The surface covered by the nanobody (VHH) in this study was a stretch of helix and loop where charged side chains lay beside a tyrosine, a leucine and neighboring prolines. It belonged to an RNA polymerase alpha subunit C-terminal domain-containing protein from Candidatus Yonathbacteria.

Target sequence: MIARLLQKQPGTADVIKQGLNDGYQPSTRTMLNIGPNLCSHMRENGIKTVRDLALLRKEKLYEILSKRDNPPEDLAVIEKALTEVGLKMGMTRDEFNRYKKASQP

Starting nanobody: QVQLVESGGGLVQAGGSLRLSCGASGTISSFKSNGWYRQASGKQRELVASIWRRGSVFYADSVKGRFTISRDNAKNTVYLQMNSLKPEDTAVYYCKATPRRGGELYNYWGQGTQVTVSS

A model of the two together, with the target as the first chain:
């Protein structure tokens, strides 16, 4: 009982994991630090959830970004945003499931 | 009306280096991007590296740290420096140019140059 009152507020990675374990698919728009224009482009191309993005191979994301003016910079922004929540591009389903189950700091 | 001509391919031992060149008949700085693709026998063509008008670069994970793309606007040429070559780098290498205008319907491709890496 007392331990519950002393728990820290969850970070973004913890919120993502909680949502996944509750059966939701956390959104790139709400969970990742990417600009609205880049986020809208990704969503228009079917990349809406954190899971969609984490399982996507980098080369495929580059193809989706290739219609924009500077895809290498866009990719760097996305990679940084994923790293900030403990994820990366091109995760296998097993890797993502381990993230979902893991207690992260 | 843009022609791209690759050169610099050939046979090299594993661990060796090659520099590919892609000469263009149009002004290379007017393109949105320039890139190198490769196609190994029996496989789909894959992106290797690209350089964009503002200078940023992309590398496929399989070549990152070993290959370097660069551009010389004065010589109207795009280069791919390939170091620490492995047998799995064996492929026909193609250069590609994407114009700023006209969308992706008008991508230009070279004829390709063979790179063969022996063990």

Every structure was modeled, and every verdict on binding was a prediction rather than a measurement. Numbering runs sequentially along each chain, not by an antibody scheme, and residues belong to the nanobody unless assigned to the target.

## Mutant 1: Lys32Gln

All told, the Lys32Gln mutant was predicted to bind more weakly than the starting nanobody, which remained the parent sequence. Neither could be placed reliably on the target, so contacts could not explain this CDR1 result.

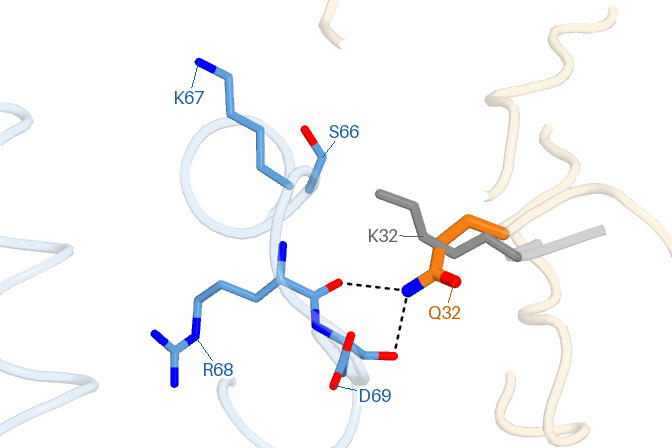
Lys32Gln near target Ser66 to Asp69, with the old side chain gray, the new one orange and target residues blue. Each close-up shows one of several predicted models, with close polar atoms joined by dashes; a bond that most other predictions lack is treated as absent in the text.

## Mutant 2: Ser30Thr, Trp52Glu, Leu105Trp

In predicted binding, this triple mutant was improved, and it became the parent sequence. A defined pose emerged in which Glu52 of CDR2 hydrogen-bonded to target Tyr62 and rested against target Pro71 and Pro72. Thr30 in CDR1 and Trp105 in CDR3 made no lasting contact. A carboxylate suits a tyrosine hydroxyl, making Glu52 a plausible contributor, although its effect was not isolated.

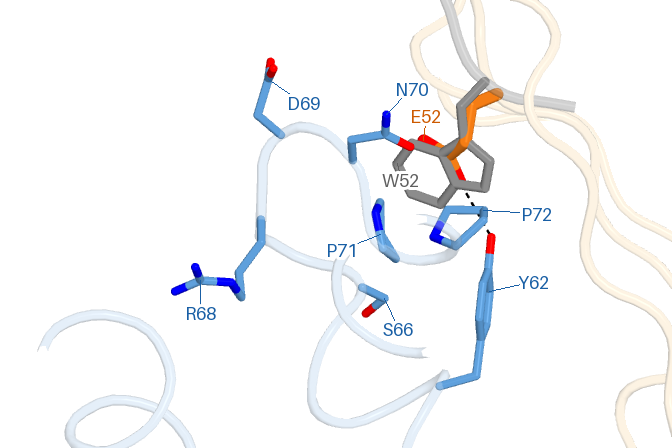
Trp52Glu among target residues including Tyr62, Pro71 and Pro72.

## Mutant 3: Glu52Asp, Arg54Tyr, Phe58Gln

Against the parent sequence, this CDR2 mutant was computed to be far worse, and it had no reliable pose. Phe58 had lain against target Lys58, Glu59, Tyr62 and Leu75, while Arg54 had no regular partner. Losing the ring, or shortening the reach of Glu52, may have been responsible.

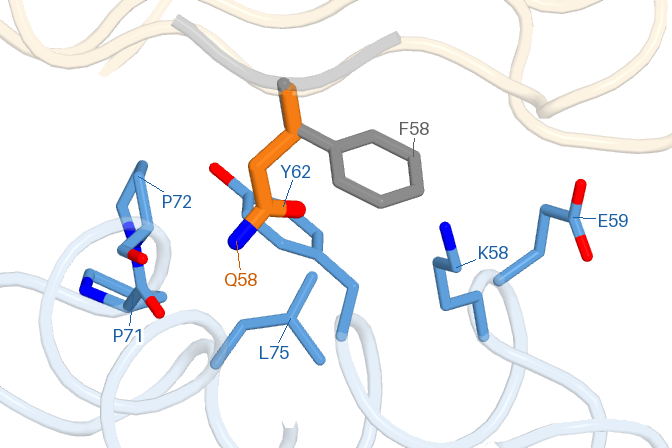
Phe58Gln laid onto the earlier pose, near target Lys58, Glu59, Tyr62 and Leu75.

## Mutant 4: Pro99Leu

Overall, Pro99Leu was predicted to strengthen binding, and it was carried forward. Neither side chain at this CDR3 position engaged the target consistently, so the contacts left the gain unexplained.

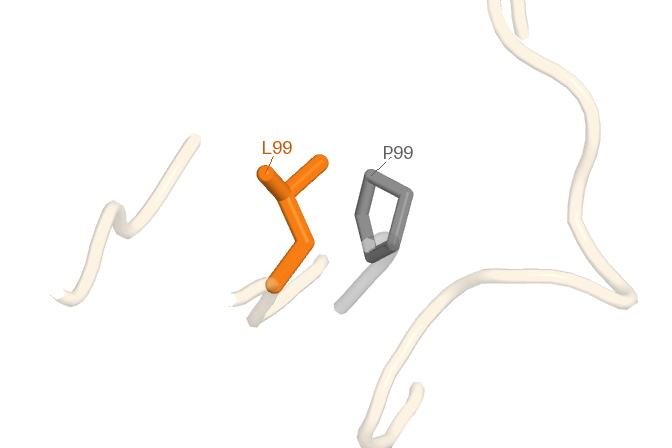
Pro99Leu, with no target residue near enough to be drawn.

## Mutant 5: Ser50Trp

With Ser50Trp, predicted binding was severely impaired. The small CDR2 serine had sat against target Tyr62, whereas the mutant found no convincing pose. The indole was probably too large for the space.

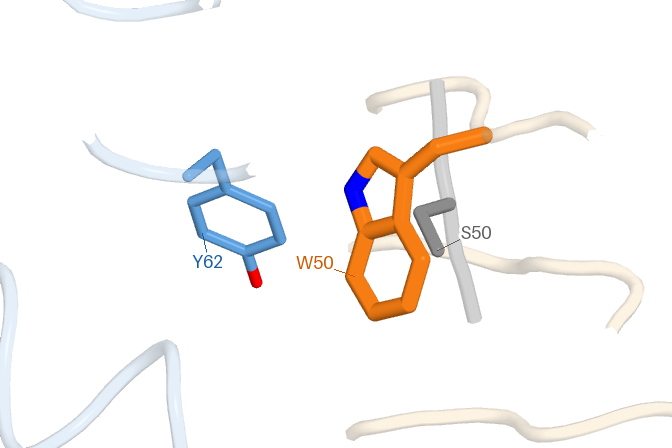
Ser50Trp beside target Tyr62.

## Mutant 6: Ser50Lys, Phe58Gln

Relative to the parent sequence, this pair was predicted to be much worse, leaving the placement uncertain. Both original residues had bordered target Tyr62. A long cation and a polar amide presumably made poorer surroundings for that ring, though their effects could not be separated.

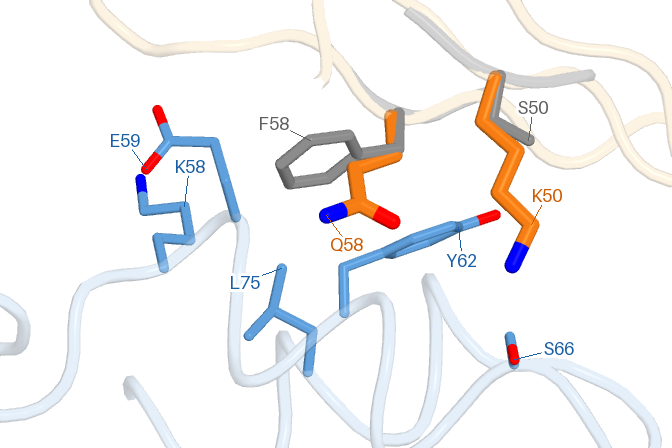
Phe58Gln and Ser50Lys laid onto the earlier pose, near target Lys58, Glu59, Tyr62, Ser66 and Leu75.

## Mutant 7: Gly102Arg, Asn107Asp

Taken together, these CDR3 mutations were predicted to tighten binding, and both entered the parent sequence. Asp107 formed a salt bridge with target Lys67, where the neutral asparagine had lacked a stable partner. Position 102 stayed unengaged.

Elsewhere, Arg100 gained a salt bridge to target Asp69 and Tyr37 met target Glu63, while Ser56 lost its hydrogen bond to target Asn70. Better charge pairing with the target loop was a likely explanation, although neither mutation was tested alone.

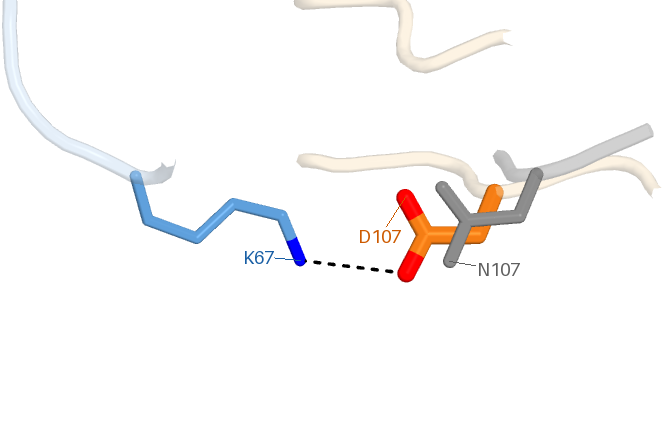
Asn107Asp beside target Lys67.

## Mutant 8: Glu52Asp, Phe58Arg, Asp107Ala

For this combination, modeled binding was greatly impaired, and no dependable pose remained. It shortened the acid that reached target Tyr62, replaced the phenyl ring with a cation and removed the charge paired with target Lys67. Any of these could have mattered.

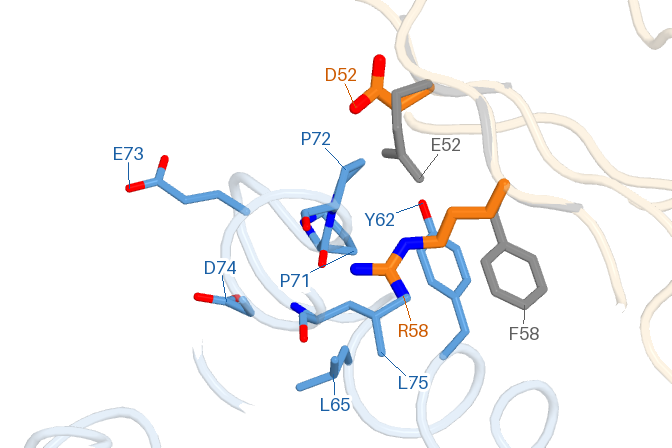
Phe58Arg and Glu52Asp laid onto the earlier pose, near target Tyr62, Pro71, Pro72 and Leu75.

## Mutant 9: Arg100Tyr

Compared with the parent sequence, Arg100Tyr was predicted to be far worse. Arginine had paired with target Asp69, and the mutant could not be positioned with confidence, perhaps because a neutral ring could not replace that salt bridge.

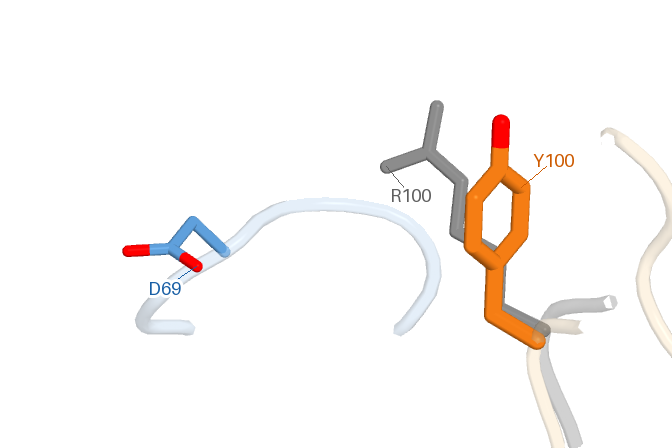
Arg100Tyr beside target Asp69.

## Mutant 10: Arg100Thr

All told, the Arg100Thr mutant was expected to bind much more weakly. Threonine lost the bridge to target Asp69 and found no lasting substitute. Since large and small neutral residues both fared badly, the long, positive side chain appeared to be what counted.

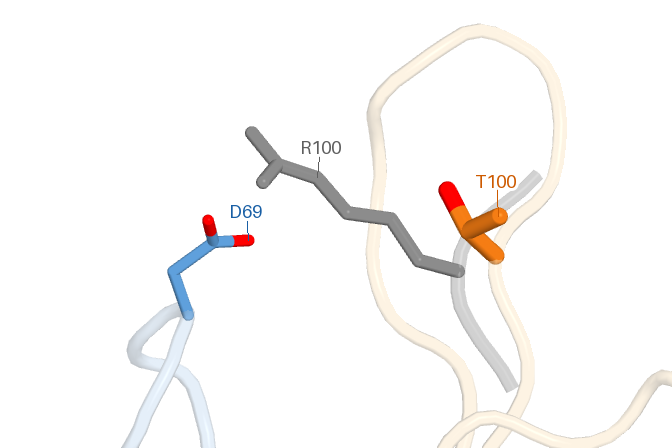
Arg100Thr beside target Asp69.

## Mutant 11: Glu52Pro, Trp105Gln, Asp107Trp

In predicted binding, this mutant was heavily impaired, and its pose was unresolved. In the parent sequence Trp105 had by now settled against target Lys67, the partner of Asp107. The mutant probably disturbed that arrangement, and proline could not supply the side-chain hydrogen bond to target Tyr62.

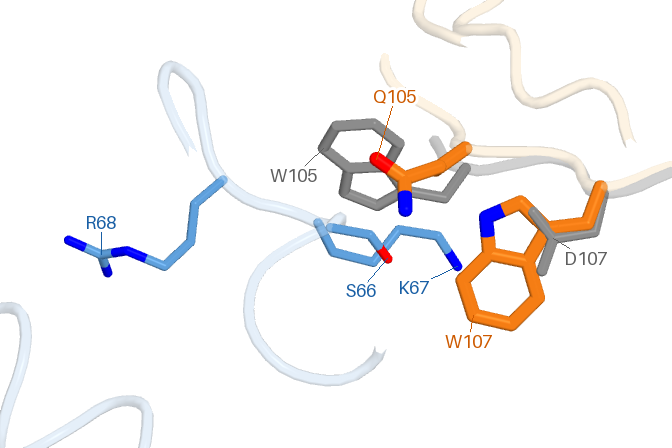
Asp107Trp and Trp105Gln laid onto the earlier pose, near target Ser66, Lys67 and Arg68.

## Mutant 12: Lys32Ser, Ser50Leu, Glu52Phe

Set against the parent sequence, this mutant was computed to be much worse. Lys32 had hydrogen-bonded to the backbone of target Ser66 and Arg68 and leaned on target Asp69, none of which serine maintained. Leu50 pressed against target Tyr62, which Ser50 had only grazed in the parent sequence. Phe52 contacted target Ser66 and Pro71 but gave up the hydrogen bond to target Tyr62.

Tyr37 gained a hydrogen bond to target Glu63, yet Glu46, Leu47 and Phe58 lost contacts with target Arg57, Tyr62 and Leu75, respectively. Added hydrophobic bulk apparently did not repay the lost polar interactions and altered fit.

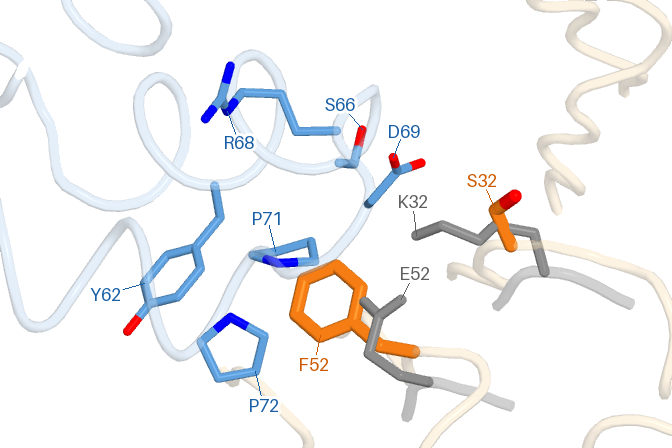
Glu52Phe and Lys32Ser near target Tyr62, Ser66, Arg68, Asp69 and Pro71.

## Mutant 13: Phe58Arg, Asp107Tyr

Overall, this double mutant was predicted to bind far more weakly, and it lacked a trustworthy pose. The likely costs were the aromatic packing around target Tyr62 and the salt bridge to target Lys67, in unknown proportions.

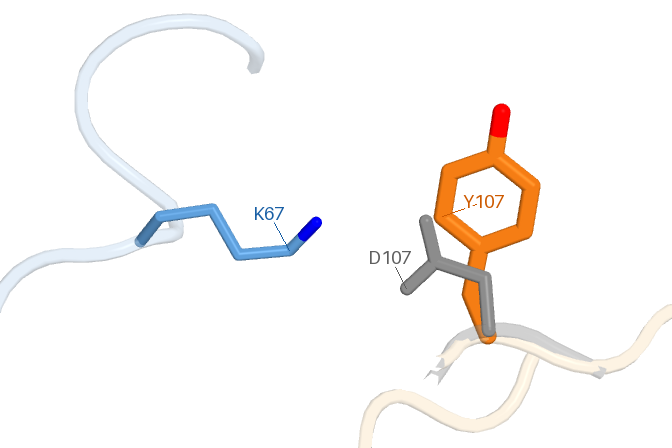
Asp107Tyr laid onto the earlier pose, beside target Lys67.

## Mutant 14: Lys32Trp, Trp105Arg

With these mutations, predicted binding was sharply impaired, and no clear placement emerged. Tryptophan probably could not reproduce the bonds from Lys32 to the target backbone, while Arg105 would have brought a like charge toward target Lys67.

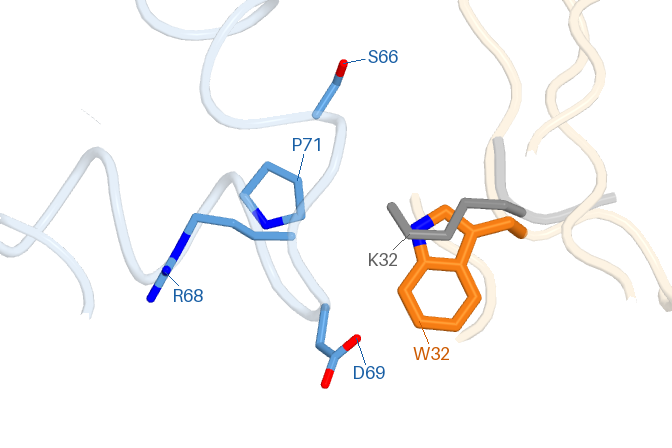
Lys32Trp near target Ser66, Arg68, Asp69 and Pro71.

## Mutant 15: Ser50Gly, Thr98Asp

Beside the parent sequence, this pair was predicted to be far worse. Glycine, like serine, only brushed target Tyr62. In CDR3, Thr98 had rested against target Lys67, but Asp98 held no steady contact despite its complementary charge.

Ser56 regained its hydrogen bond to target Asn70, while Tyr37 and Leu47 lost their packing against target Glu63 and Arg100 its bridge to target Asp69. This pattern suggested a wider shift of the interface.

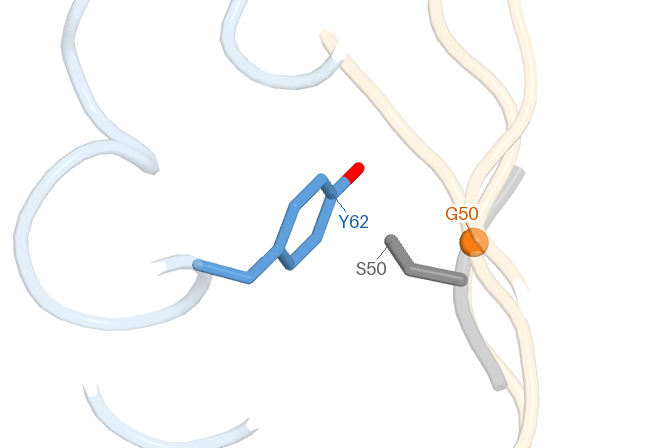
Ser50Gly beside target Tyr62.

## Mutant 16: Ser56Ala, Val57Thr

All told, this CDR2 mutant was predicted to bind more strongly, and it became the parent sequence. Ala56 lay against target Pro72 as serine had, and position 57 still had no regular partner. A methyl group may suit the nonpolar proline ring better, but the unchanged contacts did not establish a cause.

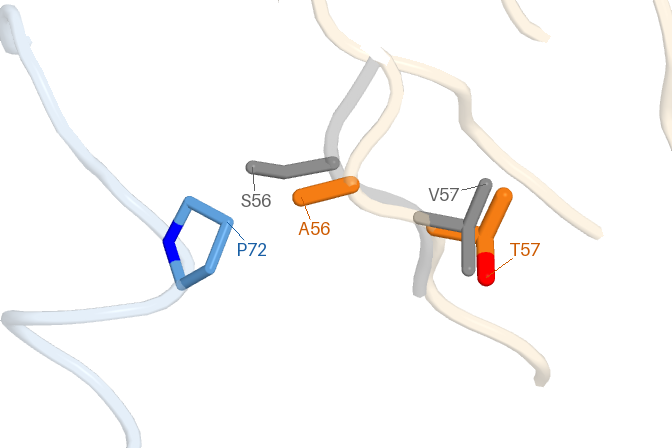
Ser56Ala and Val57Thr near target Pro72.

## Mutant 17: Phe58Met, Trp105Arg

In modeled binding, this double mutant was severely impaired, with no credible pose. Flexible methionine may have replaced the flat ring poorly beside target Tyr62 and Leu75. Trp105 had covered target Lys67 and Arg68, where arginine would risk repulsion. Neither effect was isolated.

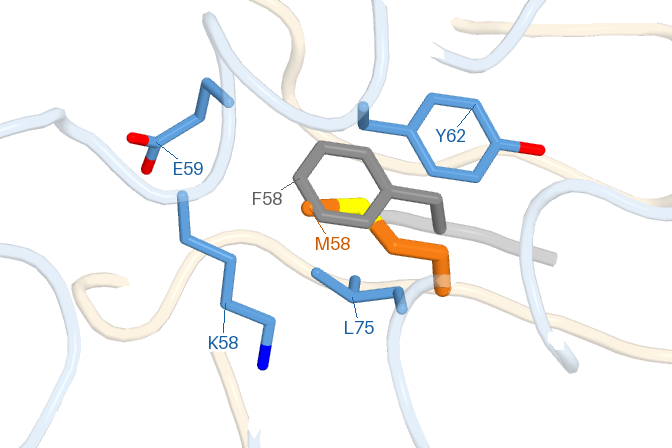
Phe58Met near target Lys58, Glu59, Tyr62 and Leu75.

## What the predictions favored

The best design was mutant 16, which carried Ser30Thr, Trp52Glu, Ser56Ala, Val57Thr, Pro99Leu, Gly102Arg, Leu105Trp and Asn107Asp. It was predicted to bind far better than the starting nanobody, with moderate confidence in the modeled interface.

Final sequence: QVQLVESGGGLVQAGGSLRLSCGASGTISTFKSNGWYRQASGKQRELVASIERRGATFYADSVKGRFTISRDNAKNTVYLQMNSLKPEDTAVYYCKATLRRRGEWYDYWGQGTQVTVSS

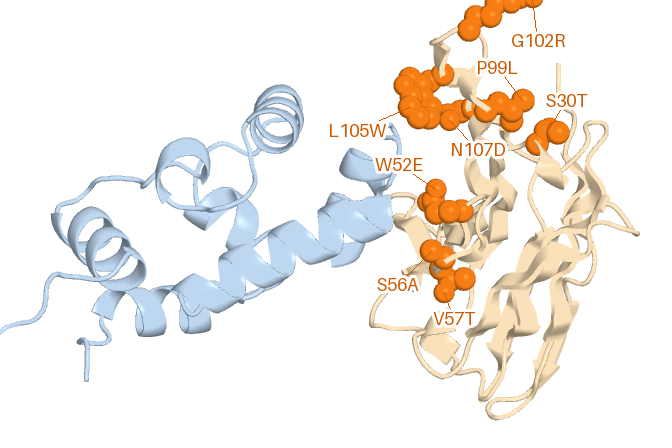
The final complex, with the target pale blue, the nanobody pale orange and side chains that differ from the start as orange spheres.

Around target Tyr62 and the prolines, the predictions favored an aromatic Phe58, a small residue at position 50, the hydrogen-bonding reach of Glu52, and Ala56 together with Thr57. The framework extended this surface: Tyr37, Leu47 and Ala60 lay along the target helix, while Glu46 and Asp61 formed salt bridges with target Arg57 and Lys58, respectively.

Along the target loop, they favored matched charges, with Arg100 facing target Asp69 and Asp107 facing target Lys67. Lys32 bonded to the loop's backbone, and Thr98 and Trp105 supplied neutral packing against target Lys67.

Single mutations argued most directly against great bulk at position 50 and neutral replacements for Arg100. Combined mutations argued, less specifically, against replacing Glu52 or Phe58, removing the charge of Asp107, and placing an acid at position 98 or a cation at position 105.